The surface this nanobody covers is a stretch of beta strand, where leucines alternate with acidic residues, together with the neighboring loops and helices. It belongs to a YbaB/EbfC DNA-binding family protein from Nocardia. All structures and binding outcomes here are computed predictions, with no assay behind them.

Target sequence: MIGEQWAQLEAAAHARLGHIRQLSDDLADIRIRHTAAGGSVTVTVDGAANLLDLELSEYISQMSPTEFARTVTDTAAAAARLALARRAALIEEFNGQMNSQR

Starting nanobody: DVQLVESGGGLVQPGGSLRLSCAASGFTVSSGVMGWFRQAPGKEREFIGAIIGSGGYTFYAVSEWGRFTISRDNSKNTLYLQMNSLRPEDTAVYYCAANRRLRLSRLGDFDYWGQGTLVTVSS

Folding the sequences together gives this model.
């Protein structure tokens, strides 16, 4: 009887951890690939807006150093905004599901 | 035929410094992208930073806290990693990597890899 209650508590805790882990996995899987500057700059960011990938075309050789830095920064900022929006949408949906189930 | 050879690893005490070298052949260090990665025992390979194109633009992983500096010497066709204020958690095999295309990947999608050099930080 005492062992049965502990098993039930452990199972309930495991199930709740499973739901939280699924949201964490969904957030960790966010990838935003964004291209700007006429196709010359492509960035990929994750759900925390960490830069994962930067791909440049040969066209960048025609940019000044200042123009290059601005272009990469603007492209990364746009990708980050999209990633954070996706993150927020996932969290909002999860919270809505958890509230309706309560 | 591209070959990347790391050197400069070894045993160092906490707080110490090391400079790693990556000598390239078959690849010009001022073209494409060159980067540094490391892999500690039992962990996934971790991006440290990279240097891009003839302009030498550098990008670093946020987690390295400014203790590491990437540079190159075009006349010696060599990439460097200067590591300062070393800690036991910096113990890893350090790898040099390169792409001819102007693509930097933190996930390690690089065409060419060195064999690595071991850095051990221990008292």
């Amino acid at each position: 009887m005492i062992g049965e209650q502990w098993a039930q508590l452990e199972a309930a805790a495991h199930a709740r951890l499973g739901h939280i882990r699924q949201l964490s996995d969904d957030l960790a899987d966010i990838r935003i690939r964004h291209t700007a500057a006429g196709g010359s700059v492509t960035v990929t960011v994750d759900g925390a807006a960490n830069l994962l990938d930067l791909e440049l075309s040969e066209y960048i050789s025609q940019m000044s150093p200042t123009e290059f830095a601005r272009t990469v920064t603007d492209t990364a900022a746009a990708a980050a905004r999209l990633a954070l929006a996706r993150r927020a949408a996932l969290i909002e949906e999860f919270n809505g599901q958890m509230n309706s189930q309560r | 035929d591209v070959q990347l050879v790391e050197s400069g690893g070894g045993l160092v005490q906490p707080g110490g410094s090391l400079r790693l070298s990556c000598a390239a052949s078959g690849f010009t260090v001022s073209s494409g992208v060159m980067g540094w990665f490391r892999q500690a025992p039992g962990k996934e390979r971790e991006f440290i930073g990279a240097i891009i194109g003839s302009g030498g633009y550098t990008f670093y992983a946020v987690s390295e806290w400014g203790r590491f500096t990437i540079s190159r010497d075009n006349s010696k066709n060599t990439l460097y990693l200067q590591m300062n204020s070393l800690r036991p958690e910096d113990t890893a095999v350090y790898y040099c990597a390169a792409n001819r295309r102007l693509r930097l990947s933190r996930l390690g999608d690089f065409d060419y890899w060195g064999q690595g050099t071991l850095v051990t930080v221990s008292s």

Numbering runs sequentially along each chain, without an antibody scheme. Swaps are always in the binder, and each candidate is compared with its parent, the best design so far.

Problem: Y57, in CDR2, rests against the target's helical P65 and F68. What does Y57E do?

Solution: The modelled interface deteriorates sharply, leaving no reliable pose. Charged glutamate is probably a poor substitute for an aromatic ring against two nonpolar rings.

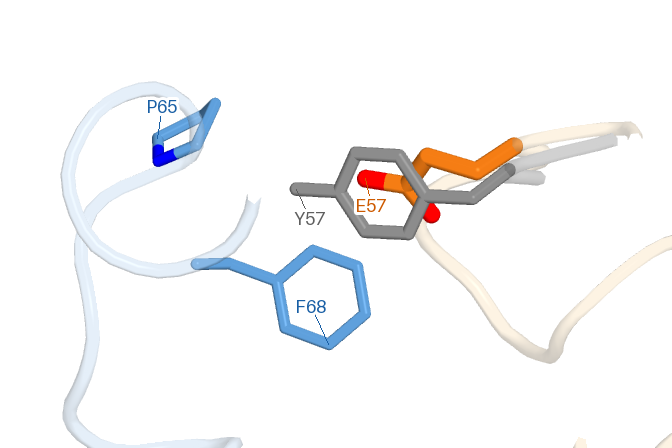
Y57E on the parent's pose near target P65 and F68, with the old side chain gray, the new one orange and target residues blue. In every panel, a dashed line is a polar contact in that particular model; some don't hold up in repeat predictions, and the text doesn't count them.

Problem: In CDR3, L102 touches target L56 and I60 and forms a backbone hydrogen bond with L56. R106 lies against target L52 and bonds to the backbones of L51 and L52. How does L102G/R106S fare?

Solution: The modelled interface deteriorates badly, and the binder cannot be placed with confidence. Smaller residues likely lose packing, and glycine may loosen the loop, but neither swap can be blamed alone.

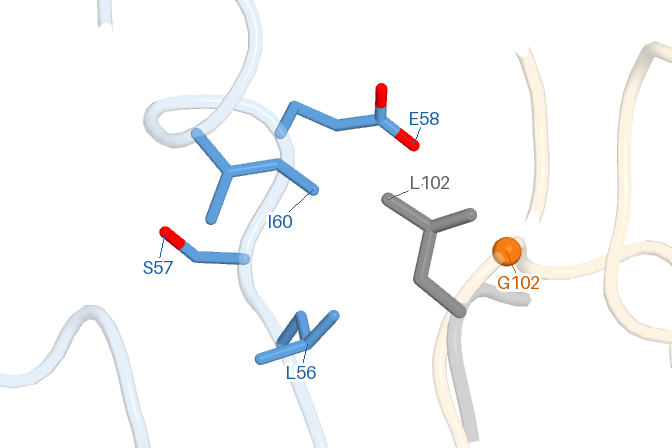
L102G on the parent's pose, beside target L56, S57, E58 and I60.

Problem: L102 rests on target L56 and I60, while R103 lies across target D53 and E55, forming a salt bridge with D53. What about L102D/R103I?

Solution: The modelled interface deteriorates steeply, with no dependable pose. The pair adds a negative charge and removes a positive one beside an acidic strand, a plausible source of repulsion.

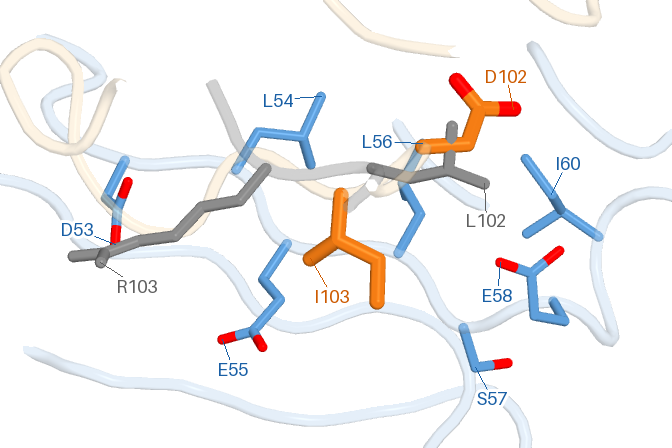
L102D/R103I on the parent's pose, along target D53 through E58 and I60.

Problem: L104, in CDR3, pairs its backbone with that of target L54. What follows from L104Y?

Solution: The modelled interface deteriorates, and the pose becomes uncertain. Tyrosine offers the same backbone groups, so its larger, hydroxyl-tipped ring is the likely difficulty.

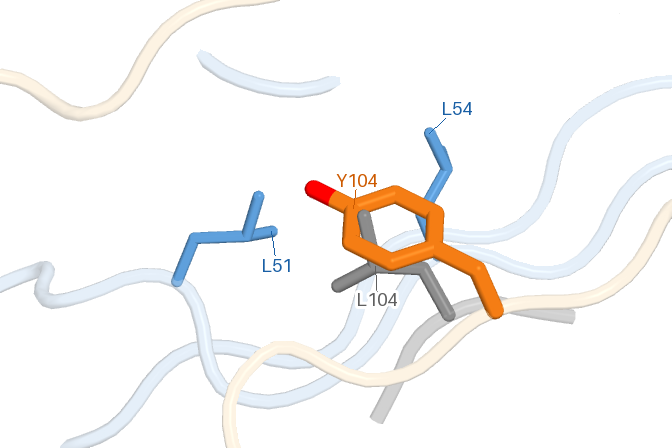
L104Y beside target L51 and L54.

Problem: I52 in CDR2 only grazes target L54 and L56, while S105 in CDR3 brushes target L52 and D53. What does I52D/S105G bring?

Solution: A large deterioration, without a trustworthy pose. Such light contacts explain little, though a charge near leucines or a floppier CDR3 could be responsible.

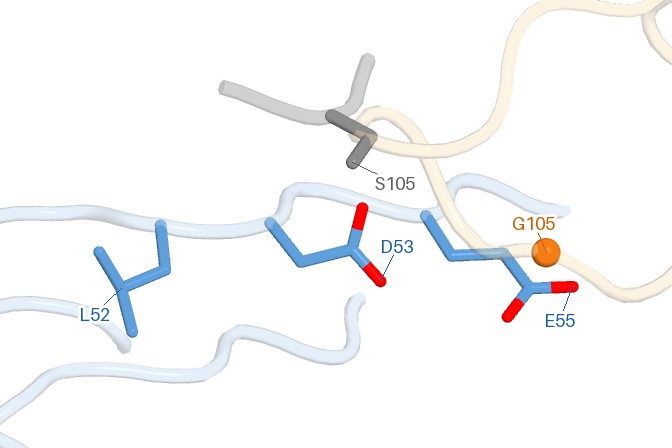
S105G on the parent's pose, near target L52, D53 and E55.

Problem: R106 hydrogen-bonds to the backbones of target L51 and L52. How does the model respond to R106Y?

Solution: The modelled interface holds roughly steady, so the parent stays. Y106 keeps the backbone pairing with target L52 and leans on both leucines, but the bond to L51 disappears. Added packing may offset that loss.

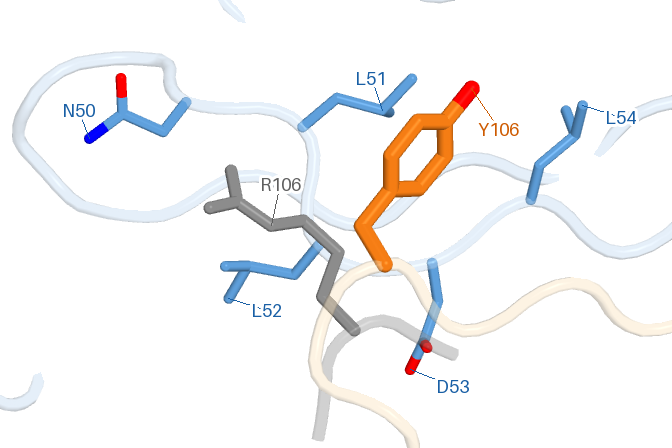
R106Y alongside target N50 through L54.

Problem: Y57 sits on target P65 and F68, and R101 in CDR3 just reaches target E55. What happens with Y57H/R101E?

Solution: The modelled interface improves, and this candidate becomes the parent. H57 keeps both contacts, adds target I60 and hydrogen-bonds to the backbones of I60 and M63. E101 has no lasting partner. Binder I52, F59 and L102 gain contact with target F68, L51 and S57 respectively, while R103 loses its salt bridge. The compact histidine may seat CDR2 better, although this candidate cannot separate the two swaps.

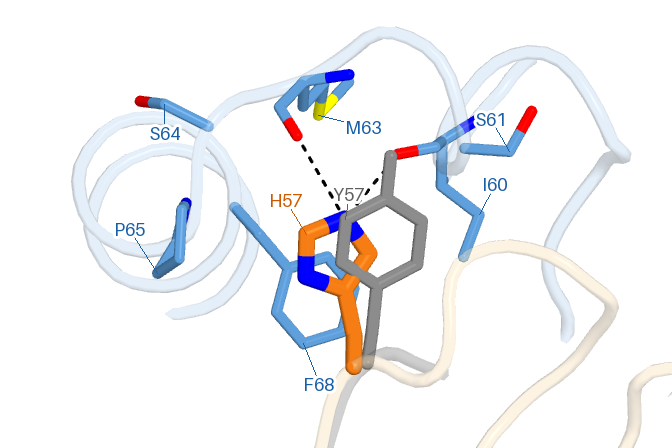
Y57H near target I60, M63, P65 and F68, with the old binder laid onto the new pose.

Problem: S31, in CDR1, has no consistent contact, while S105 now hydrogen-bonds to target D53. Where does S31K/S105W lead?

Solution: To a severe deterioration and an unresolved pose. Tryptophan may crowd the strand where serine fits, but the lysine could also contribute.

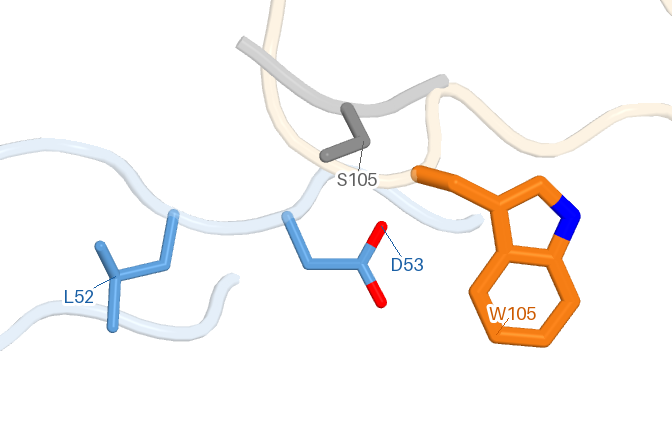
S105W next to target L52 and D53.

Problem: L102 now lies along target L56, S57 and E58, and R106 still meets target L51 and L52. What is the effect of L102H/R106G?

Solution: The modelled interface deteriorates greatly, and no convincing placement emerges. Both ends of the paired CDR3 segment change together, probably losing packing that keeps it aligned.

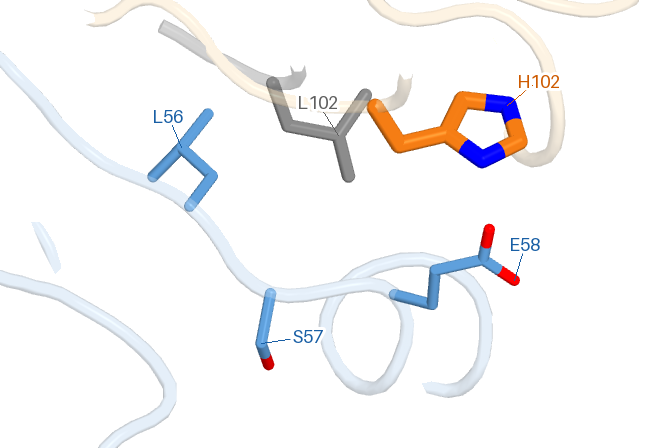
L102H with target L56, S57 and E58.

Problem: R106 touches target L52 and bonds to the backbone there and at L51. What does R106L do?

Solution: The modelled interface improves, so L106 is carried forward. It gives up the bond to target L51 but nestles against L51 and L52, with the backbone pairing intact. Binder R103 gains packing against target D53, while S105 loses its bond to D53 and I52 its contact with target F68. Leucine seems to match this greasy patch better than arginine or tyrosine.

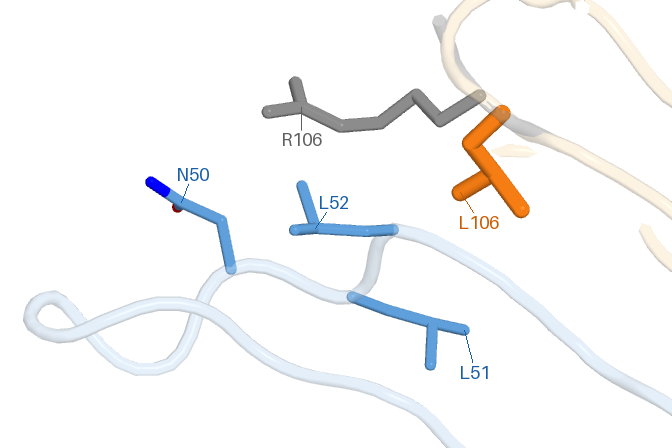
R106L beside target N50, L51 and L52.

Problem: H57 contacts target I60, P65 and F68 and bonds to the backbones of I60 and M63. How does H57Y compare in this parent?

Solution: The modelled interface deteriorates. Tyrosine reaches the same partners, so local contacts do not explain the gap, though binder R103 loses packing against target D53. This single swap shows that the model prefers histidine in this setting.

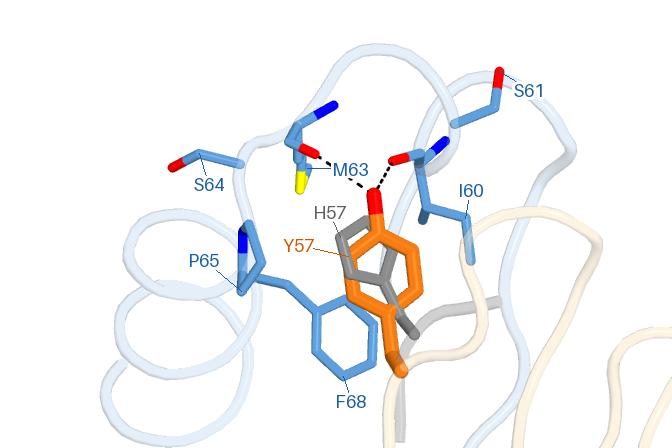
H57Y among target I60, M63, P65 and F68.

Problem: L104 now meets target L54 through both its side chain and a backbone hydrogen bond. What happens with L104R?

Solution: The modelled interface deteriorates sharply, and the binder moves. R104 forms a salt bridge with target E55 but also comes close to the positive charge of target R33. Its backbone now pairs with target L56, displacing binder L102, and binder L106 pairs with target L54. Binder R103 loses its packing against target D53 and E55. In effect, CDR3 has slipped two residues along the strand, probably because a long, charged side chain does not suit the nonpolar spot beside L54.

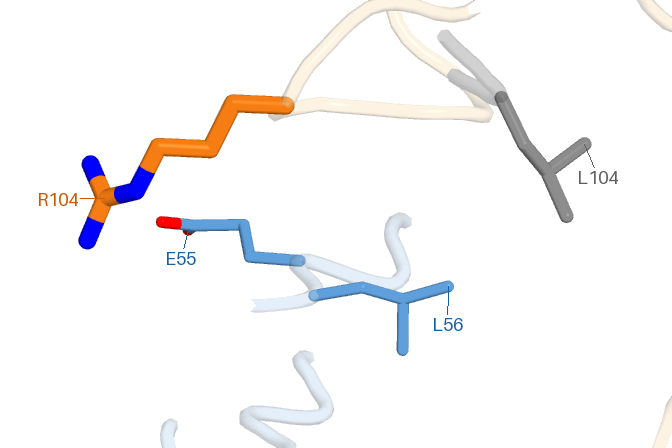
L104R near target E55 and L56, with the old binder laid onto the new pose.

Problem: With H57 against target I60, P65 and F68, and L106 against target L51 and L52, what comes of H57Y/L106Y?

Solution: The deterioration is large. Both tyrosines retain their predecessors' contacts, but binder F59 trades target L51 for F68, R103 loses packing against target D53, and S105 regains its bond there. Since H57Y alone costs less, Y106 probably adds a penalty, perhaps through its bulk.

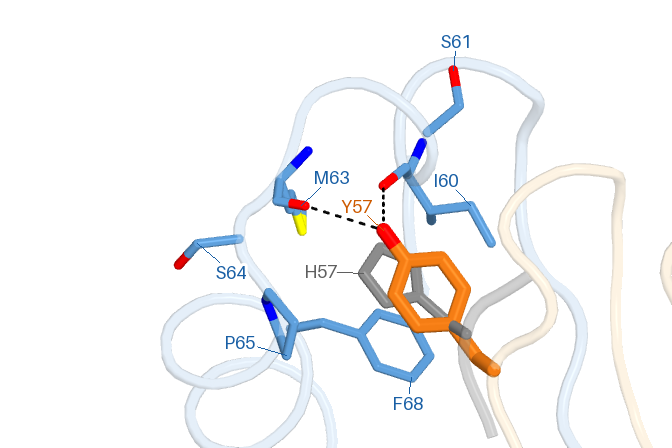
H57Y beside target I60, M63, P65 and F68.

Problem: L102 pairs with the backbone of target L56 and touches L56, S57 and E58. R103 spans target D53 and E55, and in this parent it again has its salt bridge to D53. How does L102I/R103F fare?

Solution: The modelled interface deteriorates so heavily that the binder has no settled position. Phenylalanine cannot form a salt bridge, and isoleucine branches closer to the backbone than leucine, which may alter the fit. The lost charge pairing is a plausible cause, but the two effects are not separated.

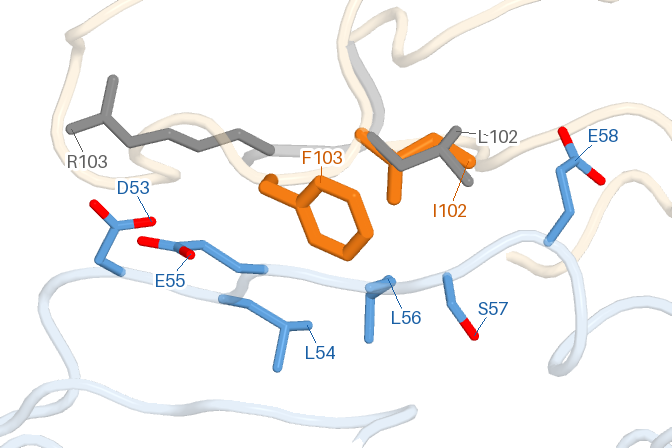
L102I/R103F on the parent's pose, along target D53 through E58.

Problem: G53, in CDR2, makes no regular contact with the target. What does G53E do?

Solution: The modelled interface deteriorates by a wide margin. E53 finds no stable partner either, yet the contacts around it rearrange. Binder H57 loses its bond to target I60 and its packing against I60 and P65, while binder S54 picks up I60 and F59 picks up both. Glycine may allow a loop shape that glutamate cannot, or the new charge may repel target E58 nearby. A residue can matter without touching the target.

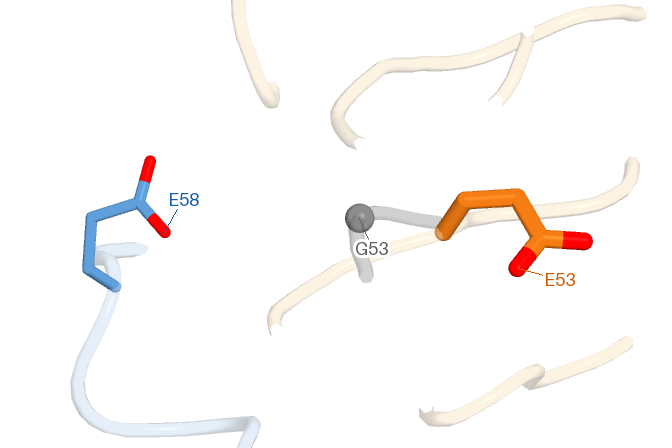
G53E with target E58.

Problem: L104 leans on target L54 and shares a backbone hydrogen bond with it. What is the effect of L104I?

Solution: The modelled interface improves, making this the new parent. I104 keeps both interactions with target L54, and binder I52 regains contact with target F68. The partners of position 104 are unchanged, so they do not explain the gain. Isoleucine has leucine's size, and its branching favors an extended strand, which may steady the pairing.

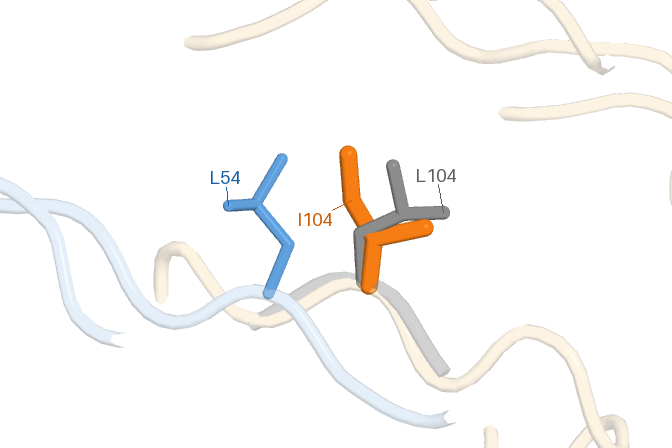
L104I against target L54.

Problem: S54, in CDR2, hydrogen-bonds to target E58. What follows from S54N?

Solution: The modelled interface is essentially unchanged, and serine stays. N54 rests against target S61 instead of bonding to E58, and binder I52 loses contact with target F68. The exchanges seem to cancel, suggesting that either small polar residue can serve here.

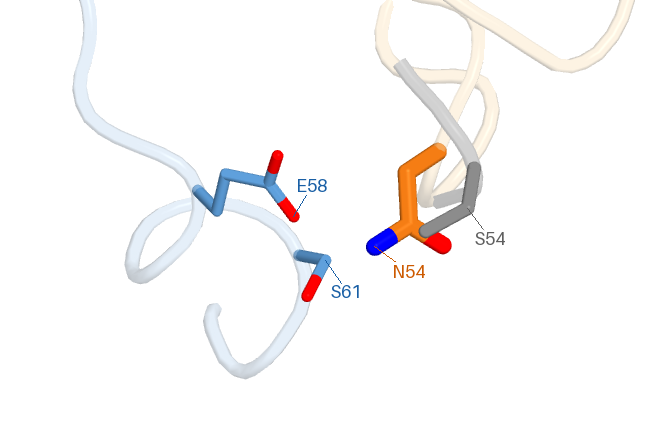
S54N near target E58 and S61.

Problem: In this parent, S105 only skims target L52 and D53. What does S105L bring?

Solution: A deterioration of the modelled interface. L105 presses against target D53, as does its neighbor L106, so the added contact does not help. Covering a charged aspartate with nonpolar side chains may displace water without offering a hydrogen bond in return.

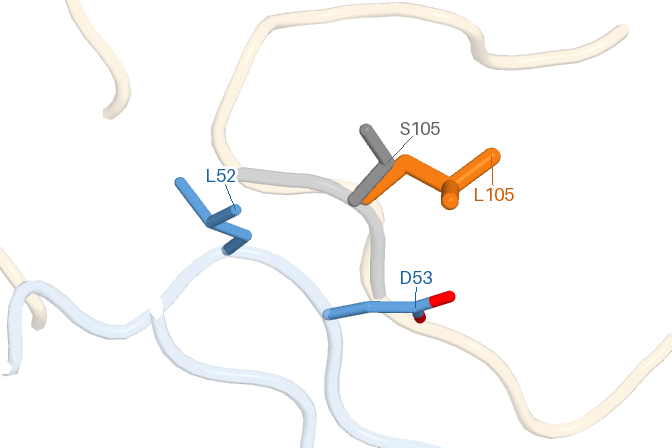
S105L beside target L52 and D53.

Problem: I104 touches target L54 and pairs with its backbone. Where does I104W lead?

Solution: The modelled interface deteriorates severely. W104 keeps both interactions and also reaches target L56, while binder L106 takes over from R103 in packing against target D53. As with tyrosine at this position, the ring is probably too bulky, and it may push the neighboring residues out of their preferred places.

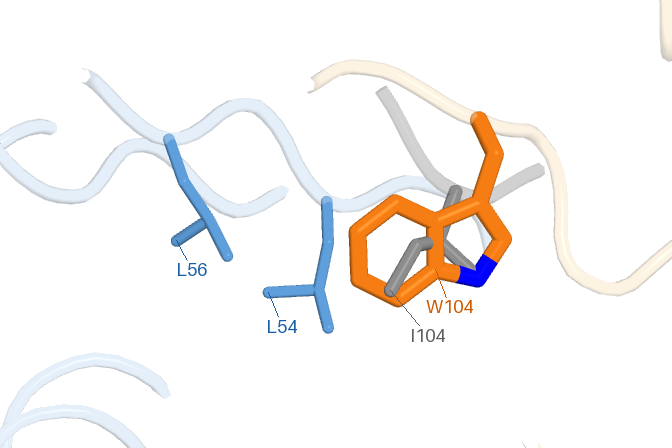
I104W next to target L54 and L56.

The best design in the series carries Y57H/R101E/L104I/R106L. Its modelled interface is far better than that of the starting nanobody, and the model is confident in the pose.

Final nanobody: DVQLVESGGGLVQPGGSLRLSCAASGFTVSSGVMGWFRQAPGKEREFIGAIIGSGGHTFYAVSEWGRFTISRDNSKNTLYLQMNSLRPEDTAVYYCAANRELRISLLGDFDYWGQGTLVTVSS

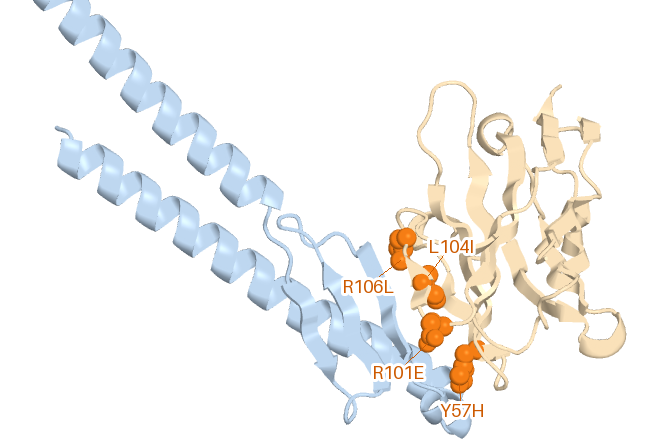
The whole final complex, with the target pale blue, the binder pale orange and the side chains that differ from the start as orange spheres.

The predictions favor a binder that lays CDR3 along the target's strand, with the backbones of binder positions 102, 104 and 106 bonded to target L56, L54 and L52. Medium-sized aliphatic side chains do best at these positions. Isoleucine outranks leucine at 104, where aromatic rings and arginine are disfavored, and leucine outranks arginine and tyrosine at 106. Every candidate that replaces L102 does far worse, although each also carries a second swap. Between these positions, the binder meets the strand's acidic residues, and the predictions favor polar partners: arginine at 103 across target D53 and E55, again only ever changed in pairs, and a small serine at 105.

CDR2 covers the adjoining helical patch. The model prefers histidine at 57, where it can rest against target I60, P65 and F68 while bonding to the backbones of I60 and M63. Nonpolar binder residues complete the surface, with I52 on target L56, I60 and F68, F59 on target L51, L54 and V72, and CDR3's L107 on target L52. Glycine is favored over glutamate at binder position 53, while 54 accepts serine or asparagine. What the predictions discourage is charge on the nonpolar patches, greasy bulk at 105 beside target D53, and side chains large enough to disturb the strand pairing, even when they add contacts.